Biochemist: The target is a nuclear pore complex subunit from Cytophagales, possibly just one domain of it: MYTAKGTESSPEIHLDFQKGLFRISGKSIPENPWEVYQPILDHLAEYQKAPISDTILEIELEFFNTSSSKMLLDIINELEKIHAANKSNVLIKWMYNDEDMMEVGEDFKYLLSVPFELINVS

The starting binder is a nanobody, numbered sequentially rather than by an antibody scheme: QVQLQESGGGLVQAGGSLRLSCAASGITFDDASMAWYRQTPGKQRERIAIITFLDKIGYVDSVKGRFTISRDDAKNTMYLQMNSLIPEDTAVYYCNLRLQSDEEFLRFWGRGTQVTVSS

Here is the predicted structure of the unmutated complex.
């Protein structure tokens, strides 16, 4: 399991590899998004070798900047590869509480082939 | 001061074509989502085409294959090429820019341009 405590500028992260349950929540405006997100990509590089049968990524961010967006897309693309290779049944859950975050979720969903649910949690 | 100005609307017969332009001043398209919306009287605005901040293009089903969104960064202008127009495309068309700043979303709207498609 990998965890990171959230701050005012970085998200809370929980990766449970045995359950296939990954969660990113809070706010993401870090000065160095690589330090926040690269550990997730590194863990996914190992996870993809023998993933659990069902994988869920929950994203519940109240806001994120453009550099965080690019890293989030990289993470989702890695999960999409696992899904496309039939190594795991992957589902992305995009949890939003305002219209701006809903629209960003729609933009991701439209451009991806991985199962992607938009969930209103207002 | 940010301004968006649409142009290129007008009256066209069904089956015809129009090209809408949205010129931006006071802002660039870097790291922004750019979209076209349309609105008919009594209905909510509908987003019909977008270039996302990830540089991906999307359309609603009702315009796929007929409309093309594009941008010209040198002219700071976004376009909507509308082909095979039908009377149901009659609406006011708005350009929209959504910017993710460091801590919040910022939205900018044009004043709109009327498109009327006669049967």
């Amino acid at each position: 399991m990998y965890t990171a405590k959230g701050t005012e500028s970085s998200p809370e992260i929980h990766l449970d590899f045995q359950k296939g349950l990954f969660r990113i929540s809070g706010k993401s405006i870090p000065e160095n998004p690589w330090e926040v997100y690269q550990p997730i990509l590194d863990h996914l590089a190992e996870y993809q070798k023998a993933p659990i049968s069902d994988t869920i990524l929950e994203i519940e961010l109240e806001f994120f900047n453009t550099s965080s967006s690019k890293m989030l897309l990289d993470i989702i693309n890695e999960l999409e590869k696992i899904h496309a290779a039939n190594k795991s049944n992957v589902l992305i859950k995009w949890m939003y509480n305002d219209e701006d975050m809903m629209e960003v979720g729609e933009d991701f969903k439209y451009l991806l082939s991985v199962p992607f649910e938009l969930i209103n949690v207002s | 001061q940010v301004q968006l100005q649409e142009s290129g609307g007008g009256l066209v017969q069904a089956g015809g074509s129009l090209r809408l332009s949205c010129a931006a001043s006071g802002i660039t398209f870097d790291d922004a989502s750019m979209a076209w919306y349309r609105q008919t009287p009594g209905k909510q605005r509908e987003r019909i085409a977008i270039i996302t901040f990830l540089d991906k293009i999307g359309y609603v089903d009702s315009v796929k294959g007929r409309f093309t969104i594009s941008r010209d960064d040198a002219k700071n202008t976004m376009y909507l090429q509308m082909n095979s127009l039908i009377p149901e495309d009659t609406a006011v068309y708005y350009c929209n820019l959504r910017l993710q700043s460091d801590e919040e979303f910022l939205r900018f709207w044009g004043r709109g341009t009327q498109v009327t498609v006669s049967s």

Where does it sit?

Structural biologist: On a mostly helical face. The target offers an acidic stretch at D100, E103 and D107, hydrophobic surface at L73, Y110 and L111, and loops carrying K27, I29 and F63. All structures and binding effects here are computed predictions, with no laboratory measurement behind them.

Biochemist: The first trial makes F53M and I57T in CDR2. F53 rests on target S69 and F108, and I57 grazes Y110. Is this a better binder?

Structural biologist: No, the two are predicted to be on par, so the starting design stays. M53 lies against target T66, while binder I50 gains contact with D107 and Y110 and binder Q100 loses its hydrogen bond to S69. Gains and losses may cancel.

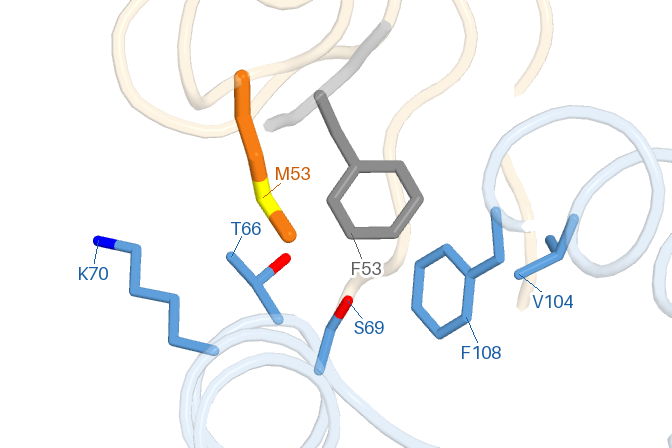
F53M near target T66, S69 and F108, with the old side chain gray, the new one orange and target residues blue. In every panel, a dashed line is a polar contact in that particular model; only those that persist from model to model count as bonds in the text.

Biochemist: Next are R98Y, S101K and R107H in CDR3. R98 forms salt bridges with target E103 and D107, R107 with target D100 and E103, and S101 brushes F63 and N65. Which way does binding move?

Structural biologist: Sharply downward in the prediction, so we discard them. No reliable bound arrangement emerges. Removing both arginines probably leaves the acidic stretch without partners, though no change is isolated.

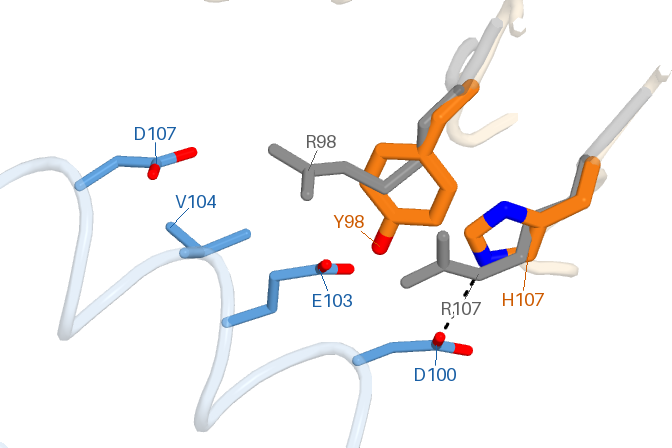
R98Y and R107H with target D100, E103 and D107.

Biochemist: Take E103I and E104V in the binder's CDR3. Its E103 lies against target I29, and E104 skims F63. Is affinity gained or lost?

Structural biologist: Predicted affinity falls, and the pair is dropped. Both new residues only skim F63, and binder F53 leaves target F108, although L54 gains K70. The added hydrophobic groups apparently find little to pack against.

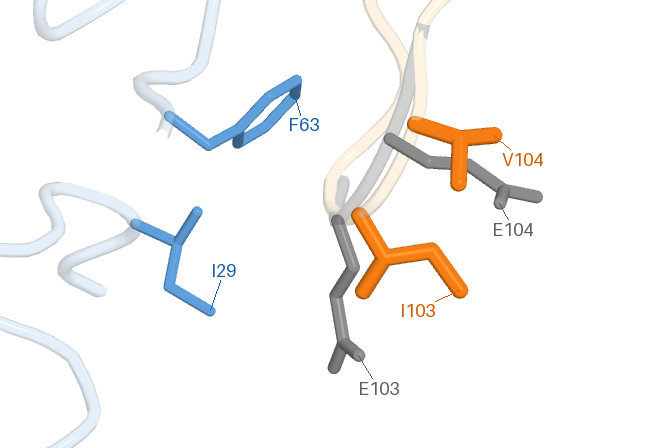
E103I and E104V beside target I29 and F63.

Biochemist: Now D31E, L54N and F105V. CDR1's D31 touches target T66 and pairs with K70, L54 contacts L73, and F105 nestles among F63, D100, M101 and V104. Is association disrupted?

Structural biologist: Yes, modelled association suffers, so these go too. The binder has no dependable placement. Valine probably cannot fill the phenylalanine's space, and asparagine suits a leucine neighbour poorly, but any of the three could be responsible.

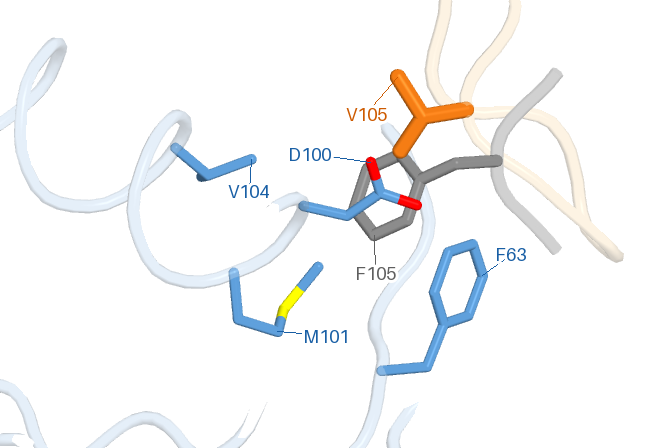
F105V among target F63, D100, M101 and V104.

Biochemist: Are F53N and S101R likely to strengthen binding? F53 still sits on target S69 and F108, with S101 at the edge of F63 and N65.

Structural biologist: Yes, stronger binding is predicted, making this the best design so far. Both new residues touch the target only lightly, and binder Q100 loses its bond to S69, but L54 now packs against S69 and K70. Removing the ring may let CDR2 settle, or arginine may complement the target's acidity.

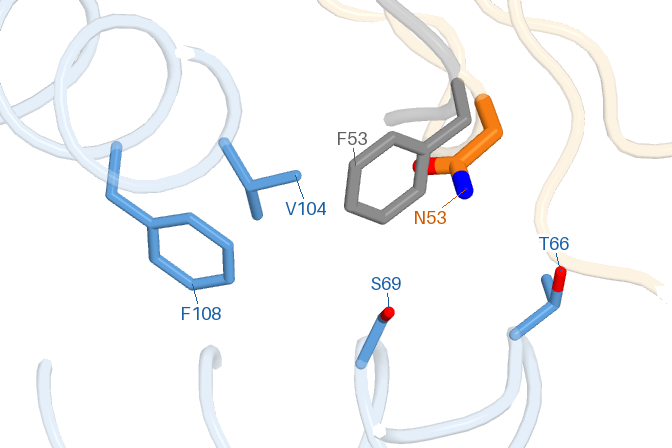
F53N with target T66, S69 and F108.

Biochemist: On that design, consider K56Q in CDR2, where the lysine leans on target L111. Is the result a better binder?

Structural biologist: Yes, it is predicted to be, and it becomes the best design so far. Q56 keeps L111 and also reaches L73. An uncharged side chain is probably easier to accommodate between leucines.

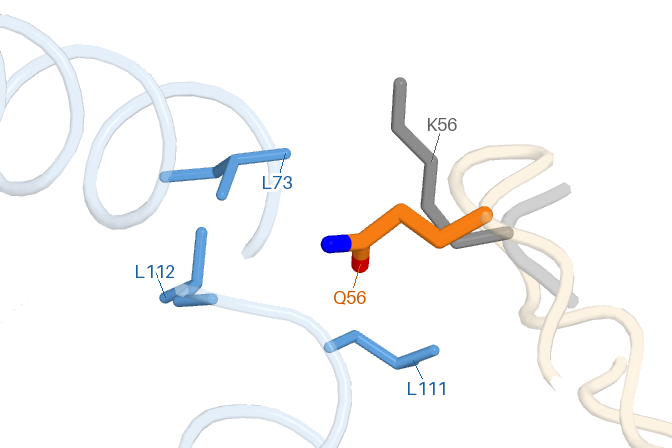
K56Q near target L73, L111 and L112.

Biochemist: Then E103I alone. The binder's glutamate now forms a salt bridge with target K27 and rests on I29. In which direction does that push binding?

Structural biologist: Downward, by the prediction, so glutamate stays. Isoleucine merely grazes I29 and F63 and cannot pair with K27. The position seems to need glutamate's reach and charge.

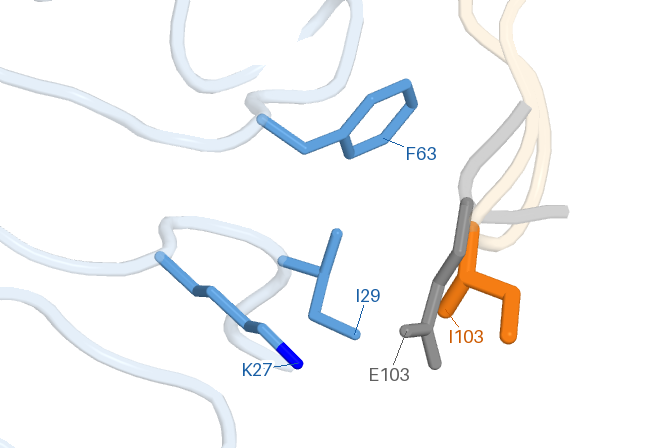
E103I beside target K27, I29 and F63.

Biochemist: What about D31I, I50L and Y59R? D31 touches target T66, CDR2's I50 brushes D107 and Y110, and Y59's backbone hydrogen-bonds to Y110. Does affinity rise or fall?

Structural biologist: Computed affinity falls steeply, and none is kept. Yet L50 packs against D107, Y110 and L111, R59 retains the backbone bond, and binder R47, I48 and V60 gain contacts with Y110. I31 loosens from T66, but overall the contacts don't explain the loss.

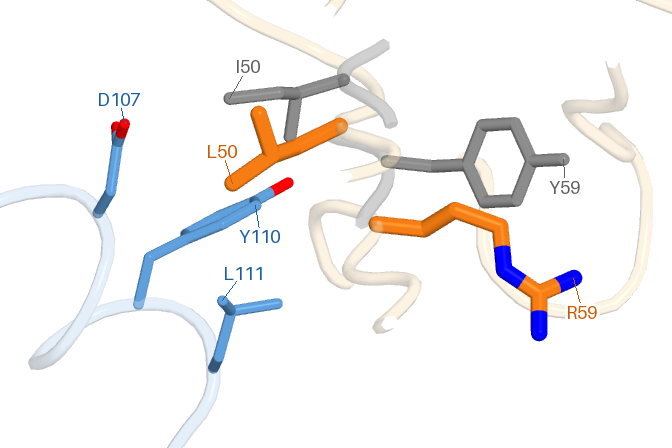
I50L and Y59R with target D107, Y110 and L111.

Biochemist: This trial combines Q56E, R101S and E104R. Q56 lies on target L73 and L111, while the other two skim F63. Do they disrupt association?

Structural biologist: Yes, severely in the model, so we set them aside. The changed positions keep their contacts, but binder E103 loses target K27 and I29. A charge between the leucines may be costly, and altered CDR3 charges may shift that loop; the effects can't be separated.

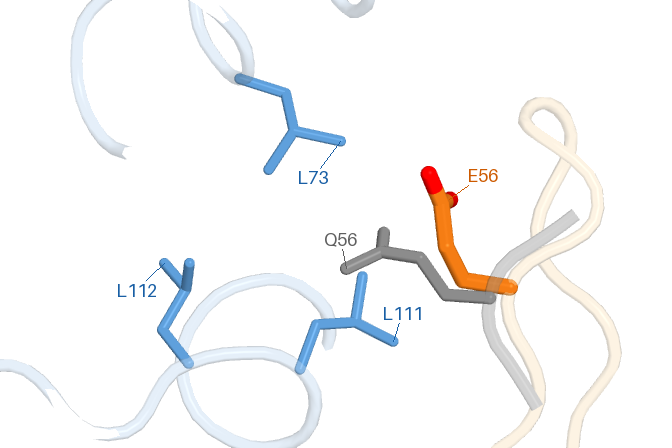
Q56E near target L73, L111 and L112.

Biochemist: Is Y59H likely to strengthen binding? The tyrosine's backbone hydrogen-bonds to target Y110.

Structural biologist: No, it is predicted to be neutral, and the best design so far stands. Histidine keeps the bond, as one would expect of a main-chain contact.

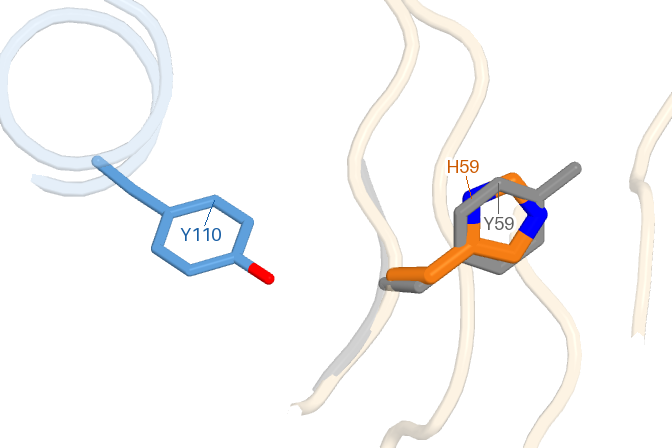
Y59H beside target Y110.

Biochemist: Next come D31Y, E103S and F105R. D31 contacts target T66, binder E103 holds K27 and I29, and F105 sits among F63, D100, M101 and V104. Do they make a better binder?

Structural biologist: No, a much poorer one is predicted, and they are rejected. The model finds no convincing complex. Serine cannot make the salt bridge, and arginine puts charge into a largely hydrophobic pocket, so CDR3 plausibly loses its hold, though D31Y may contribute.

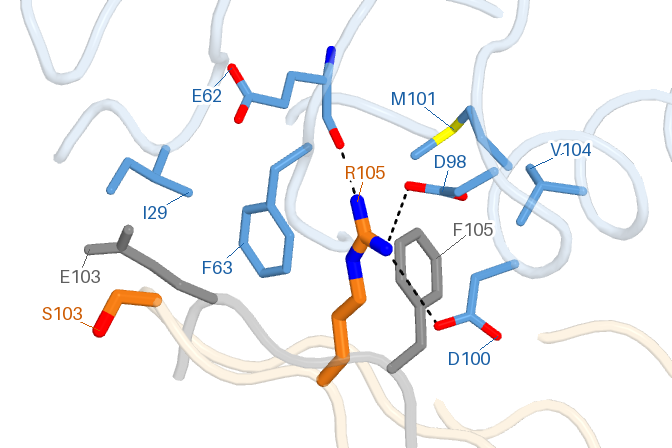
F105R and E103S with target I29, F63, D100, M101 and V104.

Biochemist: L99E changes a CDR3 residue with no stable target contact. Which way does it push binding?

Structural biologist: Predicted binding goes down, so leucine stays. E99 has no stable contact either, leaving the interface contacts no help here. Perhaps leucine supports the loop's shape, or the acidic target repels the added charge.

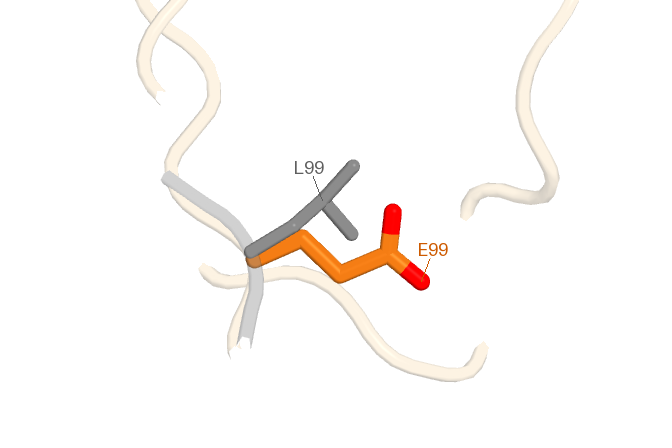
L99E, with no target residue close enough to be drawn.

Biochemist: Now D102G with E103I. Binder D102 has no lasting target contact, and its neighbour E103 engages target K27 and I29. Is affinity gained or lost?

Structural biologist: A large loss is predicted, and neither is retained. I103 moves onto target F63, while binder F105 loses that contact. The drop exceeds that of E103I alone, suggesting that glycine adds a cost, perhaps by loosening CDR3.

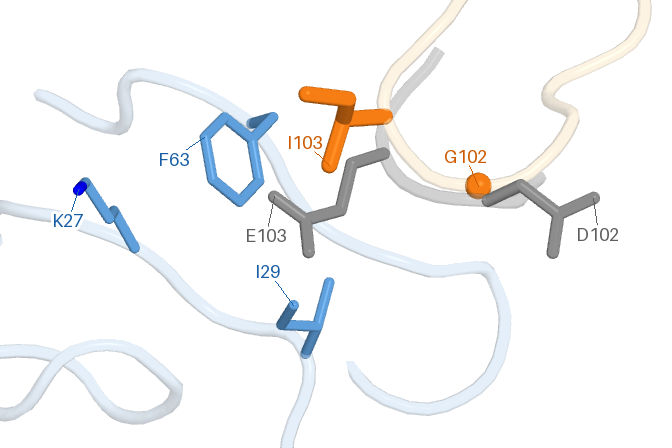
E103I and D102G near target K27, I29 and F63.

Biochemist: Does R107K disrupt association? That binder arginine bridges target D100 and E103.

Structural biologist: No, computed association is about the same, and arginine stays in place. Lysine pairs with target E103 but gives up D100. Keeping a positive charge there appears to be enough.

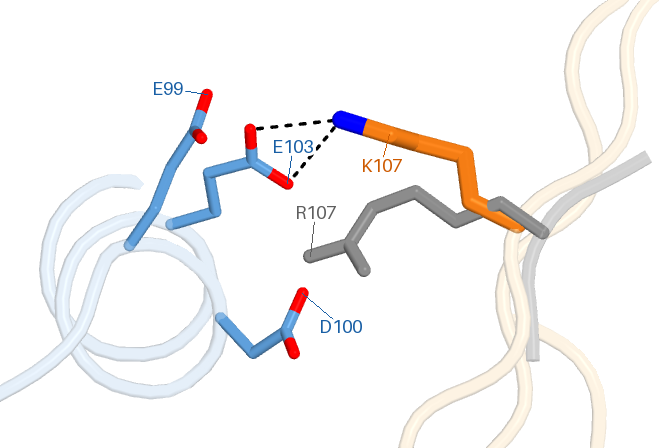
R107K with target E99, D100 and E103.

Biochemist: Consider S33T, N53S and Y59H. CDR1's S33 has no steady contact, N53 grazes target T66 and S69, and Y59 has its backbone bond to Y110. Is stronger binding likely?

Structural biologist: Yes, the prediction improves, and all three are carried forward. T33 brushes target D107, S53 brushes T66, and H59 keeps the bond. Binder I50 now packs against D107 and L111, and binder E103 against K27. Since Y59H alone is neutral, the other changes may be what allows a closer fit, but neither is isolated.

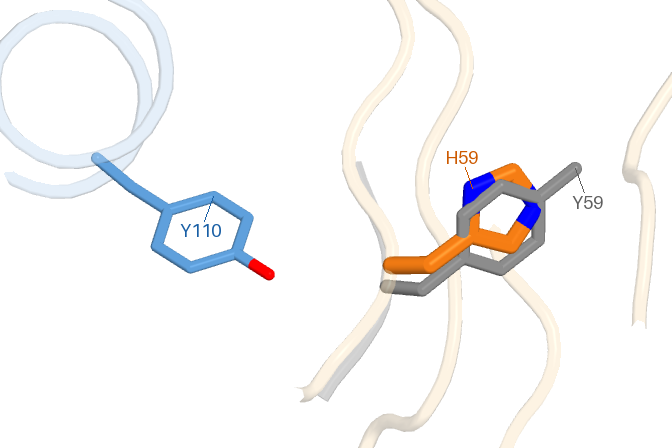
Y59H next to target Y110.

Biochemist: Which design is best overall?

Structural biologist: That one, carrying S33T, F53S, K56Q, Y59H and S101R relative to the start. It is predicted to bind far better, with a confidently modelled interface: QVQLQESGGGLVQAGGSLRLSCAASGITFDDATMAWYRQTPGKQRERIAIITSLDQIGHVDSVKGRFTISRDDAKNTMYLQMNSLIPEDTAVYYCNLRLQRDEEFLRFWGRGTQVTVSS

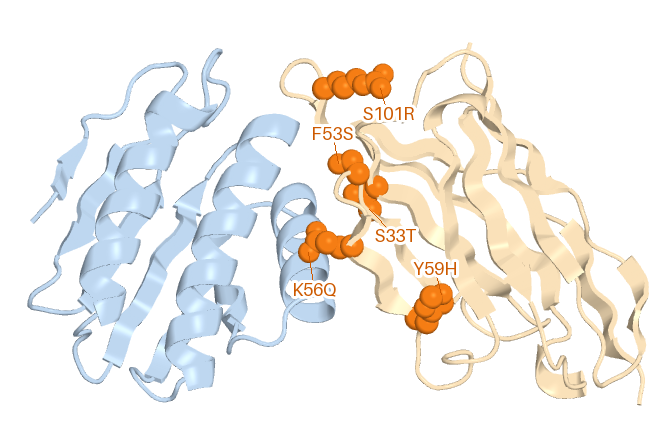
The final complex, with the target pale blue, the binder pale orange and side chains that differ from the start as orange spheres.

Biochemist: So what does this target want from a binder?

Structural biologist: The predictions favor positive charges facing its acidic stretch: binder R47 and R98 at target D107, and arginine or lysine at binder 107 near target E103. They favor glutamate at binder 103 for target K27. In the best model, binder F105 fills the pocket by target F63, M101 and V104, and Q100 hydrogen-bonds to the backbone of F64.

In CDR2, they favor hydrophobic I50 and L54 and uncharged Q56 across target L73, Y110 and L111. A small polar residue appears to suit binder 53, and 59 accepts tyrosine or histidine because it bonds through its backbone.

They argue against isoleucine at binder 103 and glutamate at 99. Removing both original CDR3 arginines, replacing F105 or putting an acid at 56 also looks risky, though those changes appear only in combinations.